Researcher: The binder covers a surface of a DUF6894 domain-containing protein from Sphingomonas, where an aromatic loop lies near arginine-bearing strands and a helix.

The target sequence is: MGAAHNRDDPDQARERRTCAFDYRFMRLYLLALFDQSGRIVDHRRLQAASVSLALAHANRRLCSLLKRAGRSRIDPRGRMDVLDENGMPVARVHCRDVLHSMS

The starting minibinder, 94 residues long, is: SDKEERKRLKAEAKRTARLILESDDEEKIKALARRLNALMNEYMDVPLDSDDPDDEKTLRFEGAVFGALSSGVDLEEFALTEEGREFLEELVSV

Folding the sequences together gives this model.
Amino acid sequence: MGAAHNRDDPDQARERRTCAFDYRFMRLYLLALFDQSGRIVDHRRLQAASVSLALAHANRRLCSLLKRAGRSRIDPRGRMDVLDENGMPVARVHCRDVLHSMS
Amino acid sequence: SDKEERKRLKAEAKRTARLILESDDEEKIKALARRLNALMNEYMDVPLDSDDPDDEKTLRFEGAVFGALSSGVDLEEFALTEEGREFLEELVSV
């Protein structure tokens, strides 16, 4: 999410509304949580309208996992990869970054 | 349980979206949109487990809810637009 701007620009307001969300063009992604050794610890499919939204969802899911599963069960040196429908990694969230943001 | 709470919140959100679609009163639509926004946030705050459902309808609902919230749309104004009504129809359908 970008920082809020105080400019009174109607074109910016319209642009945000127009391009912000289009649920009709969601694609399937796979969120895969890896520990430090590269083993898959958790995975979940999700649908999102863009890689940016899929990444935002990955951040939220990793935060939820860290809160629920107990931080002792999730390797803080691990990462969650966002894989597209072709299995290609398109984004990554590191567990340490999420842990830092939760403080 | 978290699964029962999530199911309850989804059902209530769908009911609220249906009420918006059935209303012609702008002020009533805005009030229901505020309630829908709160329900969507509550839904996304319920923790997810690795064994939570990931069937197609569940994924579509989660994707639509999370997409709208993450995009920062003003649901009170969005619900009055054609795009907003299509979003509400998606929520009701899944």

What are the comparisons based on?

Modeller: Every structure and every effect on binding is computed, not measured. Each design is compared with the parent sequence, meaning the best one so far.

Researcher: My colleague thinks the L59R variant binds more poorly than the parent sequence. Is that so?

Modeller: Yes, predicted binding is far weaker. Binder L59, in helix 3, rests against target R45 and Q47, and with arginine there is no reliable bound arrangement. A positive charge beside target R45 is a plausible cause. Leucine stays.

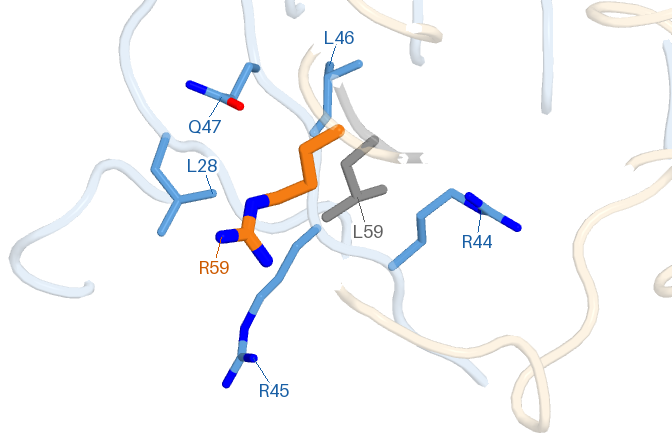
L59R is shown near target R44, R45 and Q47, with the old side chain gray, the new one orange and target residues blue. These views use one predicted model apiece and draw its polar contacts as dashes; the text follows the consensus of the predictions, so the two can differ.

Researcher: Should A64M be avoided?

Modeller: No, it greatly boosts predicted binding. Alanine at this helix 3 position only grazes target F21, Y23 and M26. Methionine settles against Y23, and binder R60 gains a hydrogen bond to that tyrosine's backbone. The longer nonpolar side chain probably fills space that alanine leaves empty. A64M joins the parent sequence.

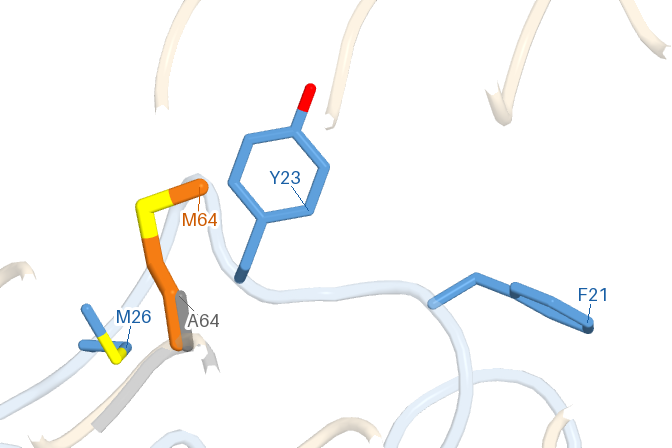
A64M is shown with target F21, Y23 and M26.

Researcher: For R60L with F66H, which way does binding move, if at all?

Modeller: Downward: modelled binding deteriorates, so neither is kept. Both sit in helix 3. Binder R60 hydrogen-bonds to the backbone of target Y23 and leans on M26, whereas leucine hardly reaches the target. Binder F66 lies across target A56, H57 and R60; histidine adds a hydrogen bond to the H57 backbone but loses the packing against target R60. Either change could be responsible.

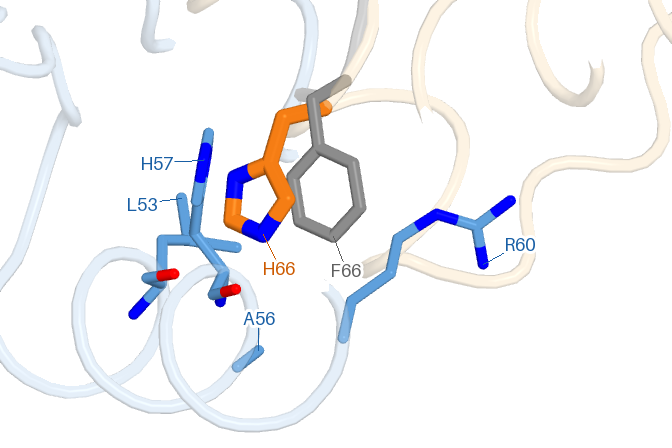
F66H is shown with target L53, A56, H57 and R60.

Researcher: Would you keep L48E or drop it?

Modeller: Either way; predicted binding hardly shifts. Binder L48, in the loop before helix 3, contacts target R44. Glutamate forms salt bridges with target R44 and R61, but hydrogen bonds from binder P53 and E56 disappear. The gains and losses may cancel, and the parent sequence stands.

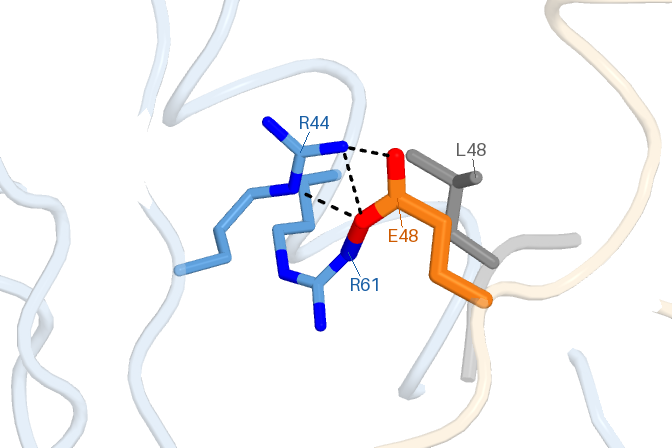
L48E is shown with target R44 and R61.

Researcher: Is my colleague justified in expecting L48F with F87R to weaken binding?

Modeller: Yes, the prediction is much poorer. Binder residue 48 moves from target R44 to R61, while residue 87, in helix 5, trades target Y23 for F21. The whole binder shifts, and its D54 loses hold of target R45 as its D52 takes over. Extra bulk in the loop or the loss of an aromatic partner for Y23 could explain this, but the two effects cannot be separated. Neither is carried forward.

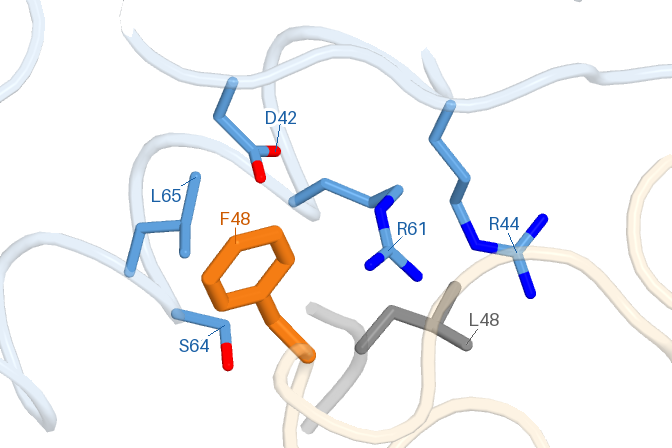
L48F is shown with target D42, R44, R61, S64 and L65.

Researcher: Should the combination of E62K and E83D be avoided?

Modeller: Yes, predicted binding drops sharply, with no dependable placement of the binder. Its E62, in helix 3, forms a salt bridge with target R44, while its E83, in helix 5, has no consistent contact in this parent sequence. Reversing the charge opposite an arginine is the likelier cause, though this design does not isolate it. Both glutamates stay.

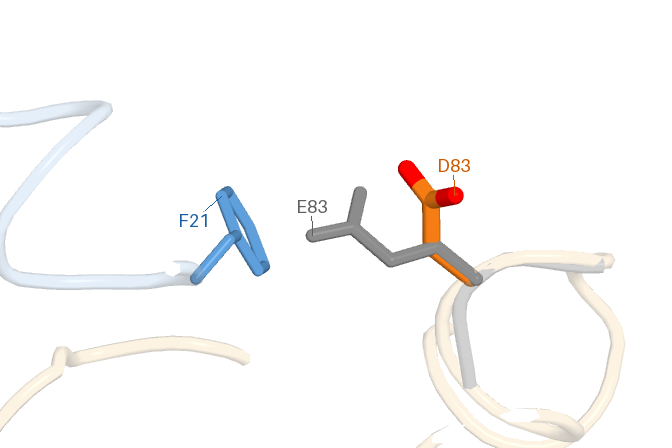
E83D is shown near target F21, with the variant overlaid on the parent's pose.

Researcher: What is the direction of any effect from N41K with G67A?

Modeller: Upward: computed binding improves, and both enter the parent sequence. Binder N41, in helix 2, only brushes target R60, and lysine finds no lasting partner. In helix 3, G67 scarcely meets target L53, whereas alanine puts a methyl group against target F21. Elsewhere, binder E86 gains a salt bridge with target R24, while binder D54 loses one with R45. The added nonpolar packing is an appealing explanation, but the credit belongs to the pair.

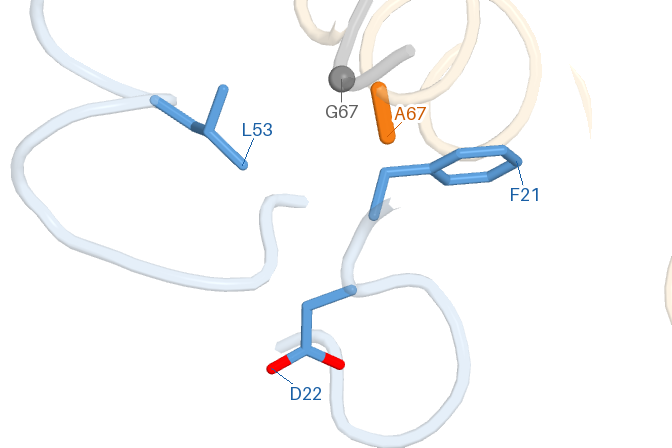
G67A is shown with target F21, D22 and L53.

Researcher: Is L48V one to keep or to drop?

Modeller: Keep it; predicted binding improves. Like leucine, valine rests on target R44 and hydrogen-bonds through its backbone to target R61. The gains lie nearby: binder S50 meets target H43, and binder E62 hydrogen-bonds to target H57. The shorter, branched side chain may let the loop sit more snugly. The parent sequence now carries V48.

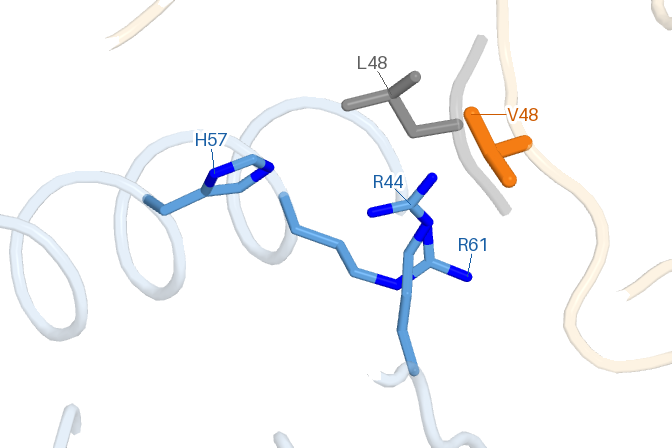
L48V is shown with target R44, H57 and R61.

Researcher: My colleague suspects that F78N binds less well than the parent sequence. What is your opinion?

Modeller: The prediction agrees, by a wide margin. Binder F78, in helix 4, presses against target F21, and the asparagine variant has no trustworthy docked position. A small polar amide probably cannot replace the ring in the nonpolar cover around F21. Phenylalanine stays.

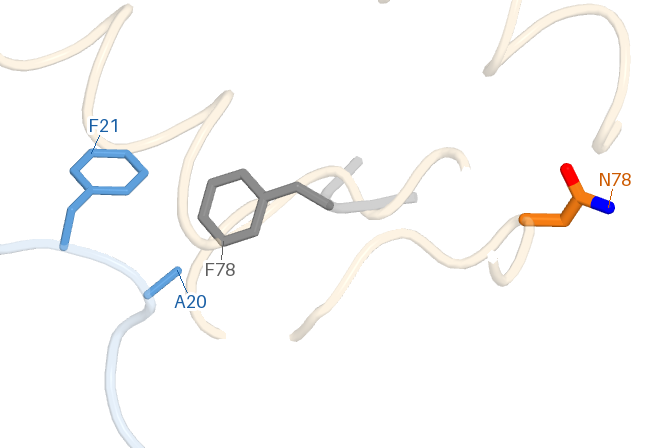
F78N is shown with target A20 and F21, with the variant overlaid on the parent's pose.

Researcher: Should D54Q with E56Y be avoided?

Modeller: Not necessarily; the pair is predicted to be about neutral. In the binder's loop, D54 gives up a salt bridge with target R44, and glutamine instead packs and hydrogen-bonds at target R45. In helix 3, E56 loses its salt bridge to target R45 and hydrogen bond to Q47, with tyrosine only skimming Q47. The glutamine contacts may offset those losses. The parent sequence is unchanged.

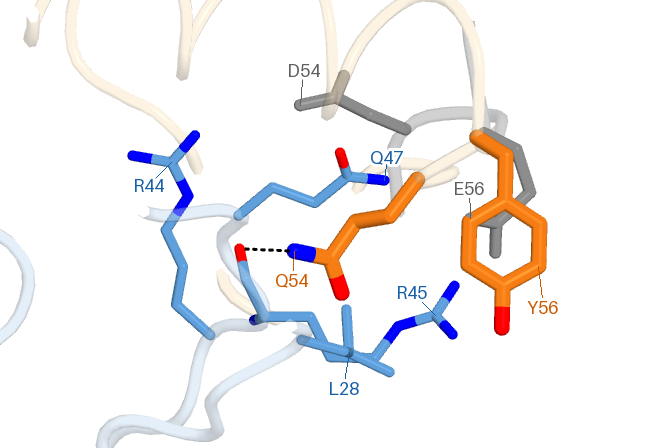
D54Q and E56Y are shown with target L28, R44, R45 and Q47.

Researcher: For V48Q with A67I, does binding go up, go down or hold level?

Modeller: Down: expected binding weakens. Glutamine preserves valine's contacts and adds a hydrogen bond to target R44, while isoleucine reaches beyond target F21 to Y23 and L53. However, binder S50 stops packing against target H43, and binder V73 comes away from F21. The larger side chains may displace their neighbours, though neither can be blamed alone. V48 and A67 remain.

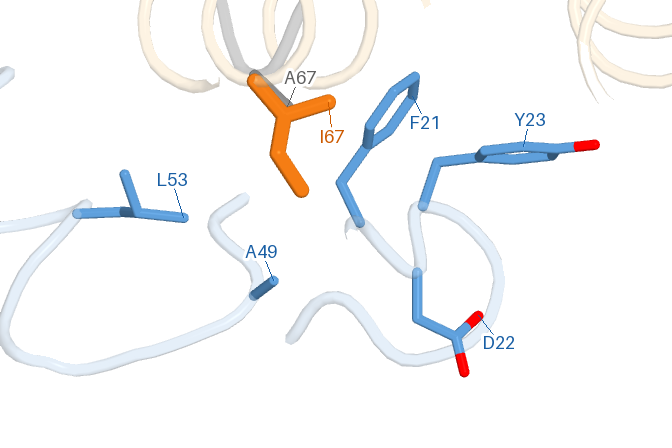
A67I is shown with target F21, D22, Y23, A49 and L53.

Researcher: Would you keep or drop F87Y?

Modeller: Either would do; modelled binding is about the same. Both rings lie against target F21 and Y23, although the tyrosine variant lacks the backbone hydrogen bond from binder residue 87 to Y23. Preserving the aromatic packing seems to be enough. The parent sequence retains F87.

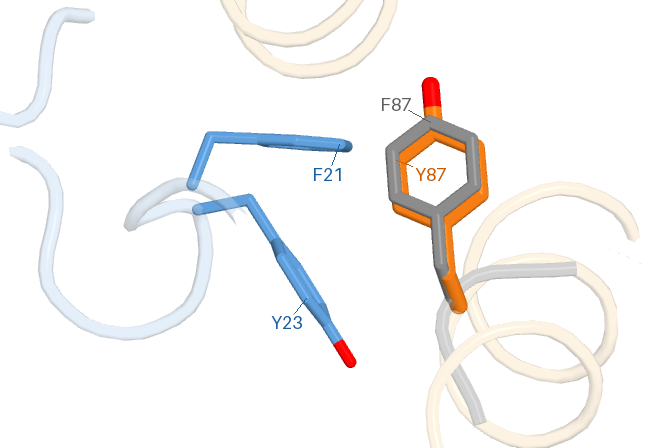
F87Y is shown with target F21 and Y23.

Researcher: Is it true, as my colleague thinks, that V92L reduces binding?

Modeller: No, predicted binding is comparable. Neither side chain at this helix 5 position makes sustained contact with the target, which may be why the swap matters little. Binder E90 picks up a contact with target Y23 to no evident benefit, and V92 stays.

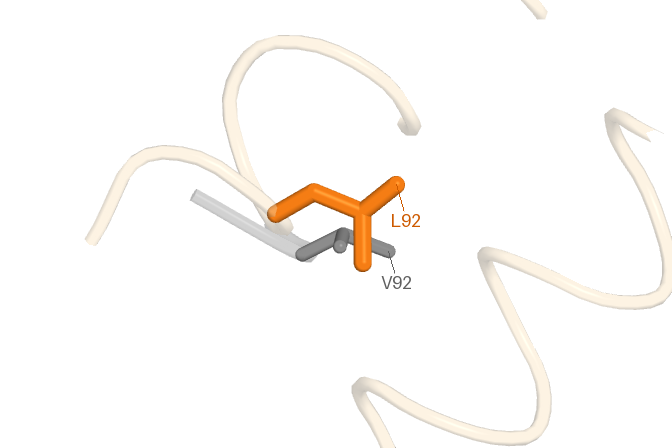
V92L is shown with no target residue close enough to be drawn.

Researcher: Is E62F a change to avoid?

Modeller: Yes, computed binding falls steeply, and no convincing complex emerges. Binder E62 links two parts of the target, forming a salt bridge to R44 on a strand and a hydrogen bond to H57 on the helix. Phenylalanine can supply neither. Together with the design containing E62K, this suggests the site needs an acidic group, and glutamate is retained.

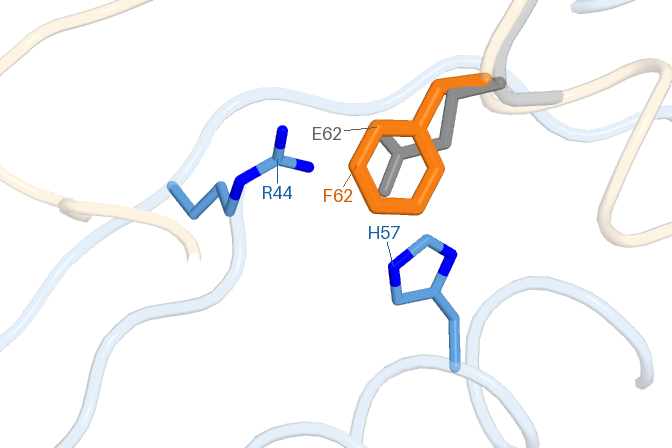
E62F is shown with target R44 and H57, with the variant overlaid on the parent's pose.

Researcher: In which direction, if any, does F66S take binding?

Modeller: Downward, and far, in the prediction. Serine hydrogen-bonds to target H57 and R60 but loses the ring's packing against A56 and R60. Binder M44 and D45 also lose their hydrogen bond and salt bridge to target R60. The ring may hold that arginine in place for its other partners, and histidine likewise fails to pack against it. F66 stays.

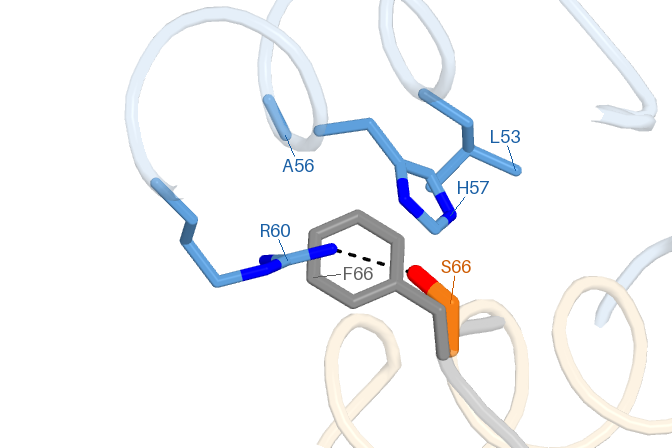
F66S is shown with target L53, A56, H57 and R60.

Researcher: Would you keep M44E with E83P, or drop them?

Modeller: Drop them; predicted binding suffers. In helix 2, glutamate retains methionine's packing and backbone hydrogen bond to target R60 and adds a salt bridge. In this parent sequence, binder E83 lies against target R17 and T18 and hydrogen-bonds to the backbone of T18 and C19. Proline surrenders all of that for a glancing contact with target Y23. That loss may outweigh the new salt bridge, but neither change is seen alone.

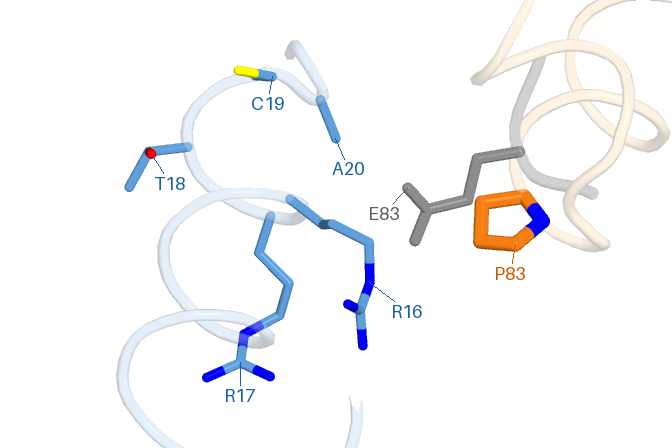
E83P is shown with target R16, R17, T18, C19 and A20.

Researcher: My colleague expects L59T to bind more poorly than the parent sequence. Do you agree?

Modeller: No, modelled binding is similar. Leucine contacts target R45 and Q47, and threonine contacts L46 and Q47. Binder E56 loses its links to that strand, while binder R60 and E90 gain contacts with target Y23. The position appears to tolerate a smaller uncharged side chain, unlike the long, positive arginine. L59 stays.

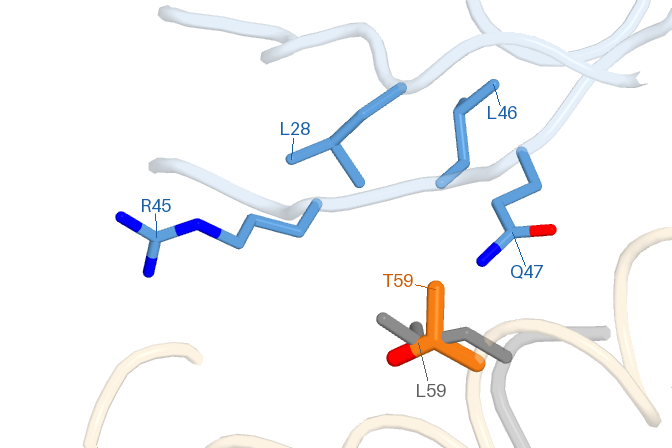
L59T is shown with target L28, R45, L46 and Q47.

Researcher: Which design ranks best overall?

Modeller: The one carrying N41K, L48V, A64M and G67A. It is predicted to bind far better than the start, with a confidently modelled interface.

Its sequence is: SDKEERKRLKAEAKRTARLILESDDEEKIKALARRLNALMKEYMDVPVDSDDPDDEKTLRFEGMVFAALSSGVDLEEFALTEEGREFLEELVSV

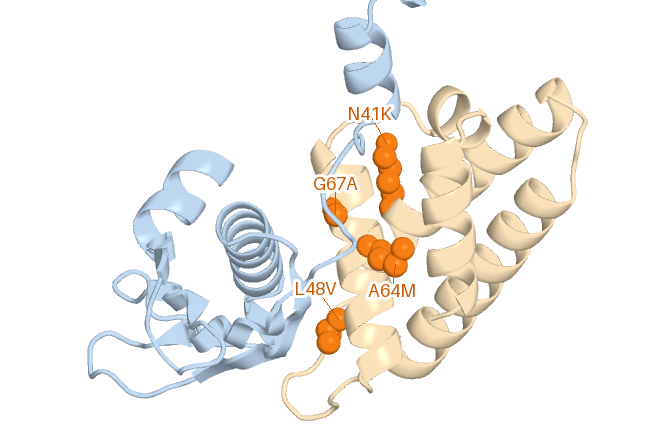
The whole final complex is shown with the target pale blue, the binder pale orange and the side chains that differ from the start as orange spheres.

Researcher: What does this target want from a binder?

Modeller: The predictions favor a nonpolar cover over target F21 and Y23, with methionine at binder position 64 and aromatic rings at 78 and 87. Alanine appears to suit 67, though that evidence comes from paired changes. Against the target's strands and helix, they favor glutamate at binder position 62, phenylalanine at 66, compact valine at 48, and leucine or threonine at 59.

They argue against positive charge at 59 and probably 62, both facing target arginines, against removing the acid at 62, and against small polar replacements for the rings at 66 and 78. An added salt bridge or hydrogen bond does not ensure better predicted binding, particularly when neighbouring contacts are lost along the way.